# Redesigning an antibody Fv against a DUF2089 protein

The starting design is an antibody Fv that sits on a short loop and its flanking helices in a DUF2089 domain-containing protein from Chloroflexota. All structures and binding outcomes here are computed, not measured.

Target: MNKLPTLCPICRNDLEVTGLYCPHCDTSIQGHFAPTANPFNVLNQEQMHFLMTFIRCEGRFNRMEEELNLSYPTLRNRLQDILRLLGFEPKADEPVKFTAEERMRILDALASGEISPEEAQAQLAGKKSE

Starting design: VH: DVQLQESGPSLVKPSQTLSLTCSVTGDSISSHAWSWIRKFPGNRLEYMGFVYEDGSAFYNPSLKSRISITRDTSKNQYYLDLNSVTTEDTATYYCANESLDYWGQGTLVTVSA VL: DIVLTQSPATLSVTPGNSVSLSCRASQSVSKDLHWYQQKSHESPRLLIKYAKELASGIPSRFSGSGSGTDFTLSINSVETEDFGMYFCQQAYRDPLTFGGGTKLEIK

The predicted pose of the binder on its target:
């Protein structure tokens, strides 16, 4: 049984599922269905193994170094590759990270309605306020 | 633009501790890992170790009994301490980020009586 | 420790000619091999990352190739500012290690 493609090989847009079959009771279902919402289908076997190890190690790179016998820079690079494939592109040229207090101030402003959700996300993801 | 600058003594006596500071600007020290590298006379480079984002450190096993890498996030600085130095520790010391694409200017430390 | 052996130790070249520098690893480092240039009294400068990727701001006359244990840095039409030391560095396994360097000098 072949792996379900999720992207059109011609135009690279998302595919729809139009048919399902149950081999147990011989039922066929026709329609327009979203494919199984499994974003990890874009990962190859090595990348899936890396991701499972990342989860098992609870995101702790020192444990992953021991388990995979790979250096920290290599682990970071492999993780960045996975993030790009999953659509979570790392932010290039990220400015200074906020302290917990600074972050809470932005979230409080969002909760009070002082800023929009879009404004809050831009501040949390973008450059440090002057 | 990330910038790194080493500071510390240029002369250390044998058996003492070599202590260096790296001051980082343009990025938060707590968001990345940061490294120390040294270059001996004769152009040999040695990776000494780094400090992880969580503050723990990795040390080159060749130095593990003598090296400590620590940081102070409030000052945006990280530090190298190398104990019990000998003349063989004379080198130019560099700080650098995790991917080694941003380097400090380097500081020559001479170990001599 | 993964030993990186660079050859030749010194390479004399007339500006305008092309050269290739070799780095051989004692065991596979996959694609996790980087190249640095260091001129006198300067810090190392990243040229090539992950064996083949040109670093930001590096002229296209530099290129890298290889994977596993054998890697090559190529400089097409060497310019006078290219003279200096060249180091390879593996980032695959701890501890990170550097090659012994190749000195590129004017012939």
């Amino acid at each position: 049984m072949n792996k379900l493609p999720t992207l059109c090989p011609i135009c690279r847009n998302d595919l729809e599922v139009t048919g399902l079959y149950c081999p147990h009771c011989d039922t066929s279902i026709q329609g327009h269905f979203a494919p199984t919402a499994n974003p990890f289908n874009v990962l190859n076997q090595e990348q899936m193994h890396f991701l499972m190890t990342f989860i098992r190690c609870e995101g702790r790179f020192n444990r992953m170094e021991e388990e995979l016998n790979l250096s920290y820079p290599t682990l970071r690079n492999r993780l960045q590759d996975i993030l790009r494939l999953l659509g979570f592109e790392p932010k290039a040229d990220e400015p200074v990270k906020f302290t917990a207090e600074e972050r809470m101030r932005i979230l409080d402003a969002l909760a009070s309605g002082e800023i929009s959700p879009e404004e809050a996300q831009a501040q949390l993801a973008g450059k440090k306020s002057e | 633009d990330v910038q790194l600058q080493e500071s510390g003594p240029s002369l250390v006596k044998p058996s003492q501790t070599l202590s260096l500071t790296c001051s980082v600007t343009g990025d938060s020290i707590s968001s990345h890992a940061w490294s120390w590298i040294r270059k001996f006379p004769g152009n040999r480079l040695e990776y000494m170790g780094f400090v992880y984002e969580d503050g723990s450190a990795f040390y080159n096993p060749s130095l593990k009994s003598r090296i400590s890498i620590t940081r102070d996030t409030s000052k945006n600085q990280y530090y190298l301490d190398l104990n019990s130095v000998t003349t063989e520790d004379t080198a130019t010391y560099y700080c650098a980020n995790e991917s080694l694409d941003y380097w400090g200017q380097g500081t020559l430390v001479t170990v001599s009586a | 420790d993964i030993v990186l052996t660079q050859s030749p130790a010194t390479l004399s070249v007339t500006p305008g000619n092309s050269v290739s520098l070799s780095c051989r690893a004692s065991q596979s480092v996959s694609k996790d091999l980087h190249w640095y240039q260091q001129k006198s009294h300067e810090s190392p400068r990243l040229l090539i990352k992950y064996a083949k990727e040109l670093a930001s701001g590096i002229p296209s006359r530099f290129s890298g190739s290889g994977s596993g244990t054998d890697f090559t840095l190529s400089i097409n039409s060497v310019e006078t500012e290219d003279f200096g030391m060249y180091f390879c560095q593996q980032a695959y396994r701890d501890p990170l290690t550097f090659g012994g360097g190749t000195k590129l000098e004017i012939k």

HC and LC mark the binder's heavy and light chains, each numbered sequentially rather than by an antibody scheme.

HC A33, F50, Y52, E53 and E98 surround target Y72. In CDR-L3, the backbones of LC A91 and Y92 hydrogen-bond to target S71, while LC D94 lies near the like-charged target E65. In CDR-L1, LC K31 and D32 form salt bridges with target D81 and R78, respectively. Each variant is compared with its parent, the best design so far.

## 1. HC S28->G/HC E53->G/LC Y50->N

This variant is predicted to come out level with the parent. The changes remove the salt bridge from HC E53 to target R76 and the LC Y50 ring against target N77; HC S28 has no stable contact to lose. The new pose is unreliable, so the tie says little about those contacts.

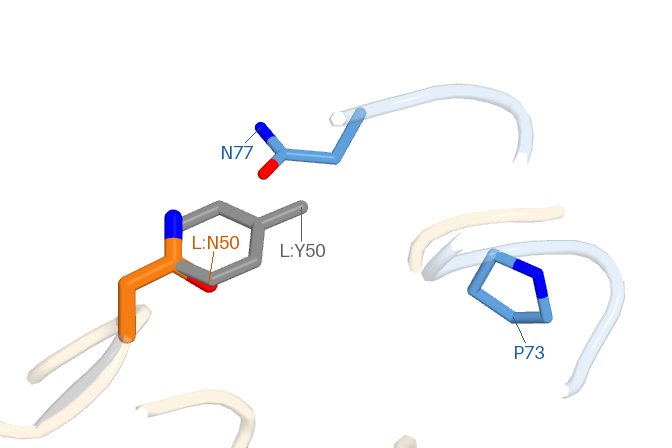
LC Y50->N laid onto the parent's pose near target P73 and N77, with the old side chain gray, the new one orange and target residues blue. In every panel, a dashed line is a polar contact in that particular model; the text follows the consensus of the predictions, so the two can differ.

## 2. HC Y52->R/LC R93->N/LC L96->V

With these changes, the binder's hold is expected to loosen. In the parent, HC Y52 lies against target F61, N62, E65 and Y72, LC R93 hydrogen-bonds to target N69, and LC L96 meets target P73. The variant cannot be placed confidently, and no single change can be blamed.

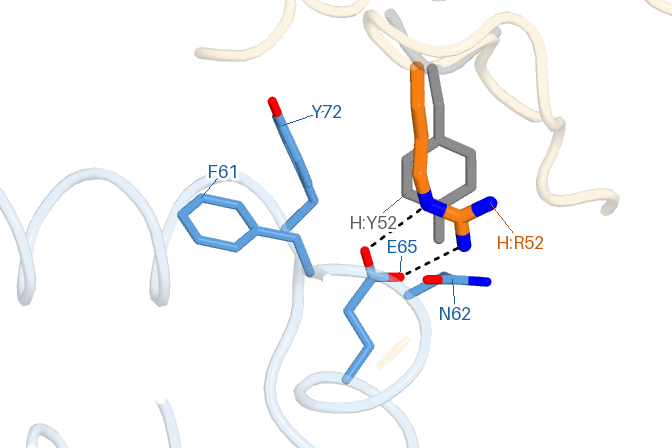
HC Y52->R with target F61, N62, E65 and Y72.

## 3. LC D94->V

Adding this change should leave predicted binding about the same. Valine keeps the contact with target S71 and removes the negative charge beside target E65. Elsewhere, HC D54 gains a salt bridge to target R60, while LC L96 leaves target P73. Relieving the repulsion seems insufficient on its own.

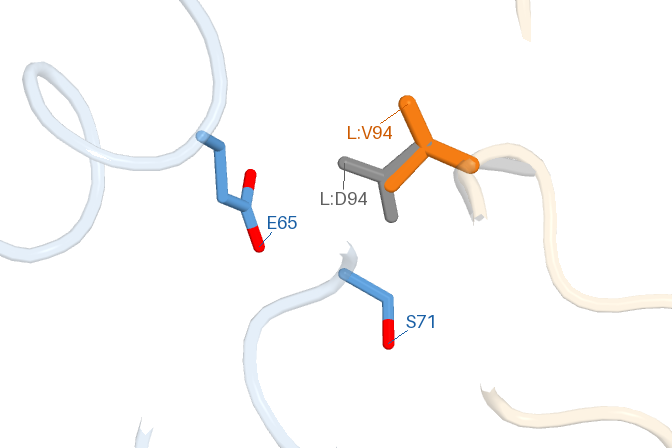
LC D94->V with target E65 and S71, the parent laid onto the new pose.

## 4. HC F50->W

The computation predicts essentially unchanged binding. The larger CDR-H2 ring rests on target P73 instead of Y72. HC E98 gains a hydrogen bond to target Y72 and LC R93 loses one to target N69, which suggests an even trade.

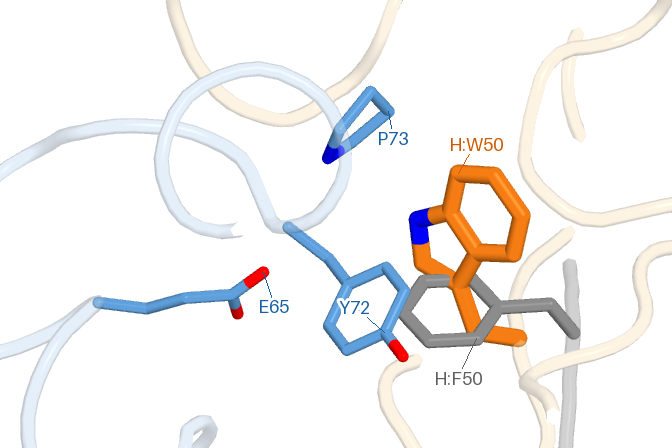
HC F50->W with target E65, Y72 and P73.

## 5. HC E98->L

This variant is predicted to come out ahead, and it becomes the parent. Glutamate at this CDR-H3 position touches only target Y72, whereas leucine also reaches P73. A nonpolar side chain plausibly fits well against these two rings, though the benefit may be partly indirect: LC D32 also gains a hydrogen bond to target T74.

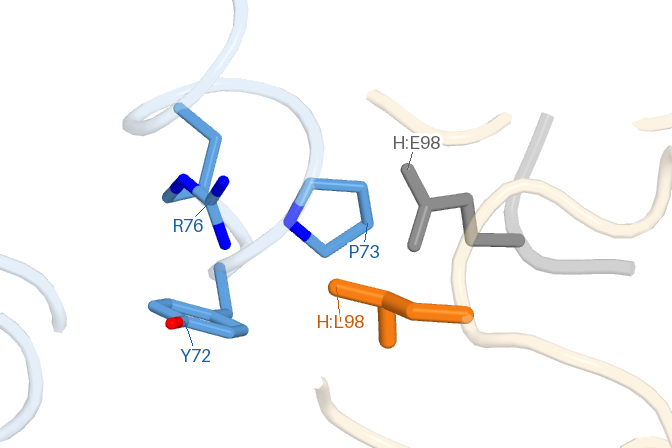
HC E98->L with target Y72, P73 and R76.

## 6. LC A91->S

With serine present, the modelled grip holds steady. Both residues hydrogen-bond to target S71 and T74 through the backbone, which may explain why the added hydroxyl matters little. The pose shifts, and LC D32 loses its hydrogen bond to target T74.

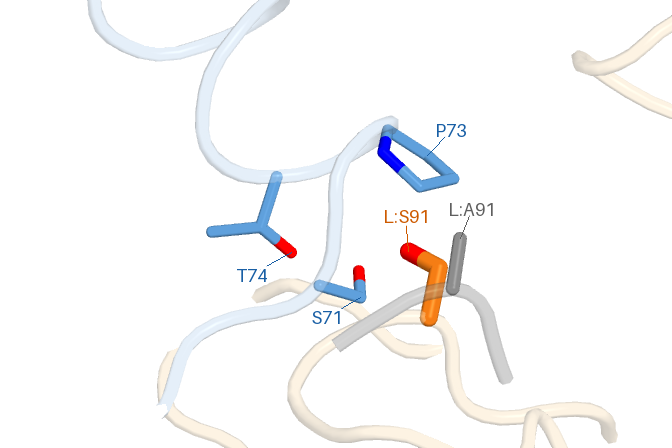
LC A91->S with target S71, P73 and T74.

## 7. HC F50->N/HC Y52->R/LC S30->W

These changes should make little difference to predicted binding. HC R52 replaces a hydrogen bond to target E65 with a salt bridge and still touches target Y72, which HC N50 no longer reaches. LC W30 gives up serine's hydrogen bond to target R78 and only grazes E46. Gains and losses may cancel in the shifted pose.

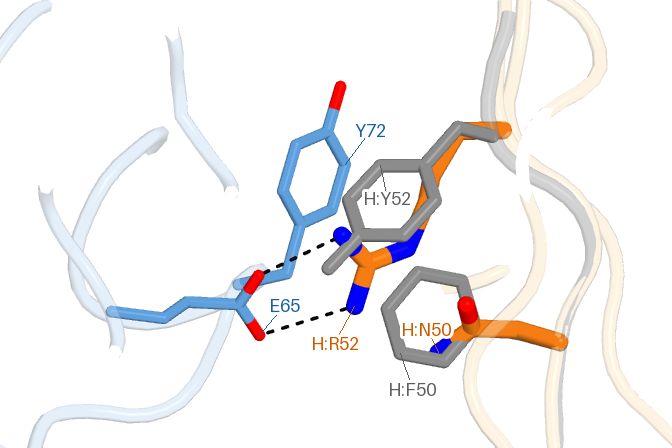
HC Y52->R/HC F50->N with target E65 and Y72, the parent laid onto the new pose.

## 8. HC F58->K/HC L98->T/HC S99->K

The prediction is for similar binding. HC T98 preserves the contacts with target Y72 and P73. From previously unengaged positions, HC K58 forms a salt bridge with target E65 and HC K99 brushes target Q80. The pose shifts and LC K31 loses its bridge to target D81, possibly offsetting the new one.

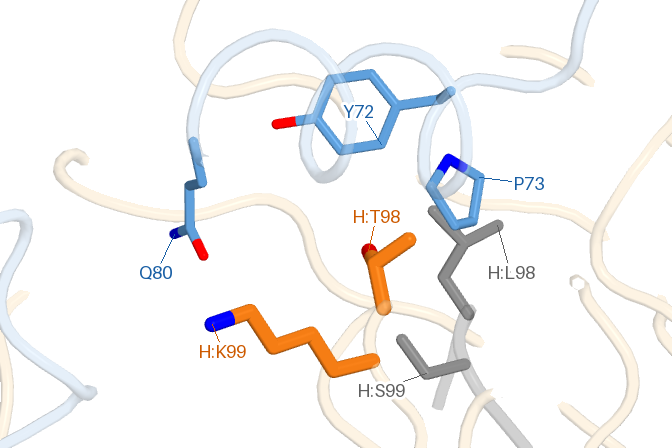
HC L98->T/HC S99->K with target Y72, P73 and Q80.

## 9. HC G26->A/LC S30->G/LC Y50->F

This variant is expected to fall behind the parent. There, LC S30 and Y50 hydrogen-bond to target R78 and N77, while HC G26 only skims target K97. Both LC changes remove a hydroxyl, which could be costly on this polar surface, but without a dependable pose the cause stays open.

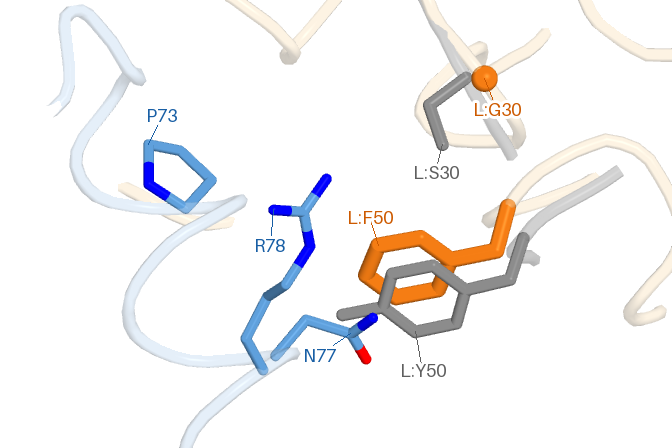
LC Y50->F/LC S30->G with target P73, N77 and R78.

## 10. HC L98->D/LC K31->R/LC D94->S

With these changes in place, the predicted hold stays much the same. HC D98 keeps target Y72 but loses P73, which LC A91 picks up as the pose shifts. LC R31 adds a hydrogen bond to target N77 as LC Y50 loses its own, and LC S94 removes the repulsion with target E65. In this company, an acid at HC 98 is tolerated.

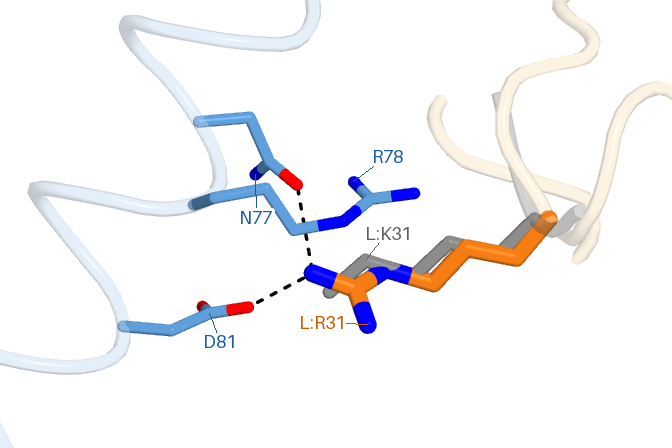
LC K31->R with target N77, R78 and D81, the parent laid onto the new pose.

## 11. LC K31->R

Adding arginine alone should leave computed binding about where it is. Like lysine, it pairs with target D81 while sitting close to the positive target R78. Its guanidinium group can make more hydrogen bonds, but the one gained to target N77 brings no clear benefit.

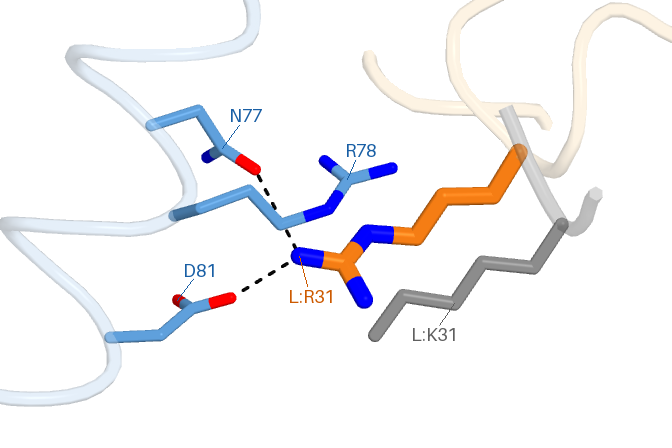
LC K31->R with target N77, R78 and D81.

## 12. LC K31->R/LC A91->S/LC D94->Y

This combination is predicted to strengthen binding greatly, and it becomes the parent. Where aspartate faces a like charge, LC Y94 hydrogen-bonds to target E65 and the backbone of Y72, and lies against E65 and S71. LC S91 keeps its backbone bonds, and LC R31 has no persistent contact here. In the shifted pose, LC Y92 gains packing against target T74 and LC Y50 loses its hydrogen bond to target N77.

The other two changes are each neutral alone, so tyrosine, offering both a ring and a hydroxyl, is a plausible driver. It is never tried alone, however, and the gain belongs to the three together.

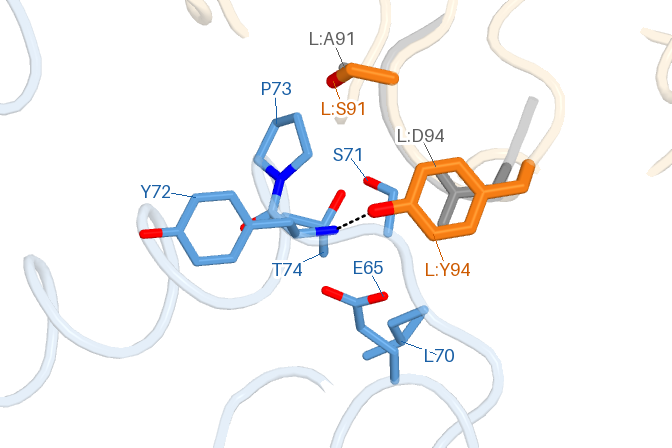
LC D94->Y/LC A91->S with target E65, L70, S71, Y72, P73 and T74, the previous binder laid onto the new pose.

## 13. HC S99->N

This variant is predicted to tie with the parent. Serine at this CDR-H3 position has no regular partner. The pose shifts, but asparagine only grazes target P73, probably too lightly to matter.

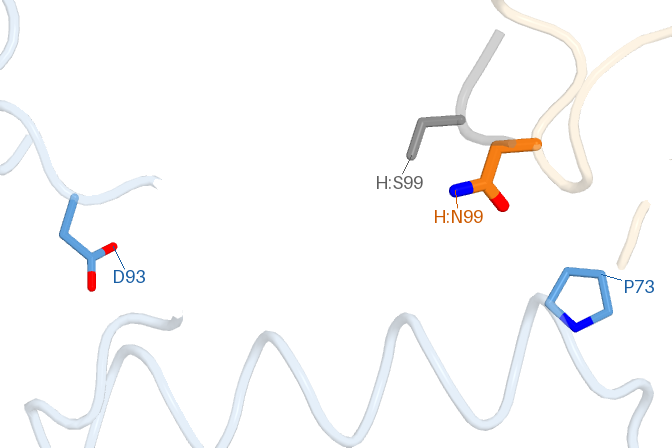
HC S99->N with target P73 and D93.

## 14. HC F58->Y/HC S99->N/LC L54->Y

With all three changes present, the hold is expected to tighten, and the variant becomes the parent. HC N99 again just brushes target P73. HC 58 in CDR-H2 and LC 54 in CDR-L2 make no lasting target contact before or after, so the contacts do not explain the gain.

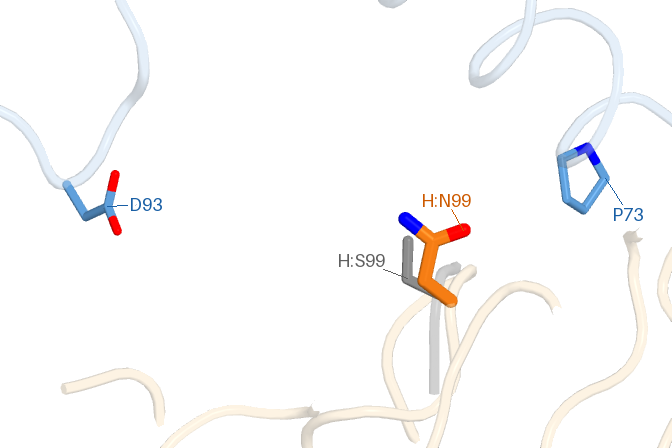
HC S99->N beside target P73 and D93.

## 15. LC S30->D

Adding aspartate should make no real difference to predicted binding, and the parent stays. A salt bridge to target R78 replaces serine's hydrogen bond. The cost of drawing a charge out of water may offset the added attraction.

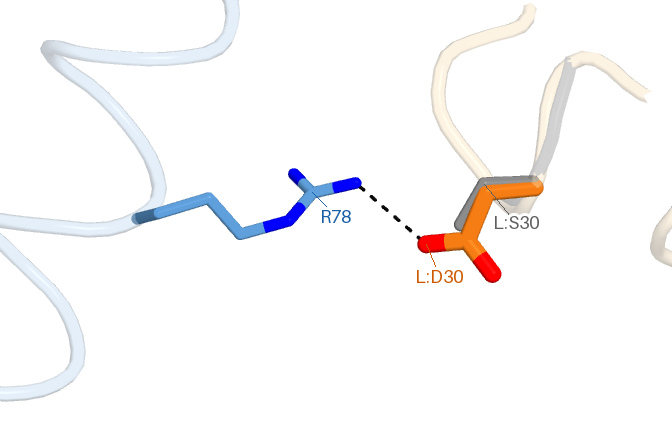
LC S30->D with target R78, the parent laid onto the new pose.

## What this target wants

The best design is variant 14: VH: DVQLQESGPSLVKPSQTLSLTCSVTGDSISSHAWSWIRKFPGNRLEYMGFVYEDGSAYYNPSLKSRISITRDTSKNQYYLDLNSVTTEDTATYYCANLNLDYWGQGTLVTVSA VL: DIVLTQSPATLSVTPGNSVSLSCRASQSVSRDLHWYQQKSHESPRLLIKYAKEYASGIPSRFSGSGSGTDFTLSINSVETEDFGMYFCQQSYRYPLTFGGGTKLEIK

It carries HC F58->Y/E98->L/S99->N and LC K31->R/L54->Y/A91->S/D94->Y. It is predicted to bind far better than the start, with moderate confidence in the modelled interface.

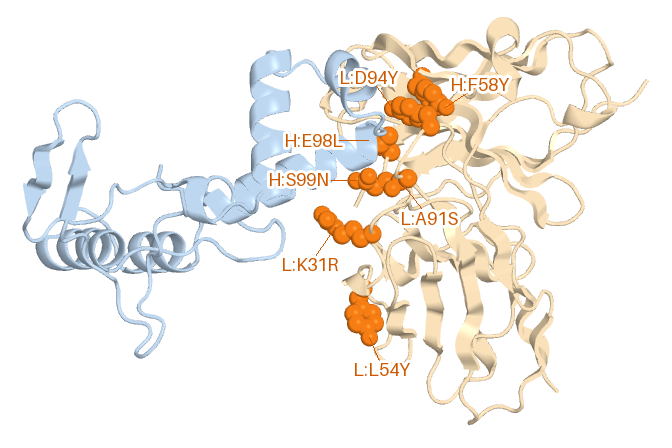
The final complex, with the target pale blue, the binder pale orange and side chains that differ from the start as orange spheres.

The predictions favor a binder built around target S71, Y72 and P73. Target Y72 is enclosed by rings at HC 50 and 52, glutamate at HC 53 and leucine at HC 98. That leucine also covers target P73 and outperforms glutamate, although threonine and aspartate are tolerated alongside other changes. The backbone at LC 91 and 92 holds target S71. The largest gain comes with tyrosine at LC 94 facing target E65, together with LC R31 and S91.

Along target N77, R78 and D81, the favored design places polar or charged side chains at LC 30 to 32, with LC R31 touching all three in the final model. Extra hydrogen bonds or salt bridges there bring no predicted gain alone, nor does simply removing the charge at LC 94. The changes to avoid are two combinations: replacing HC Y52 while shortening LC R93 and L96, and stripping the hydroxyls from LC S30 and Y50 alongside HC G26->A.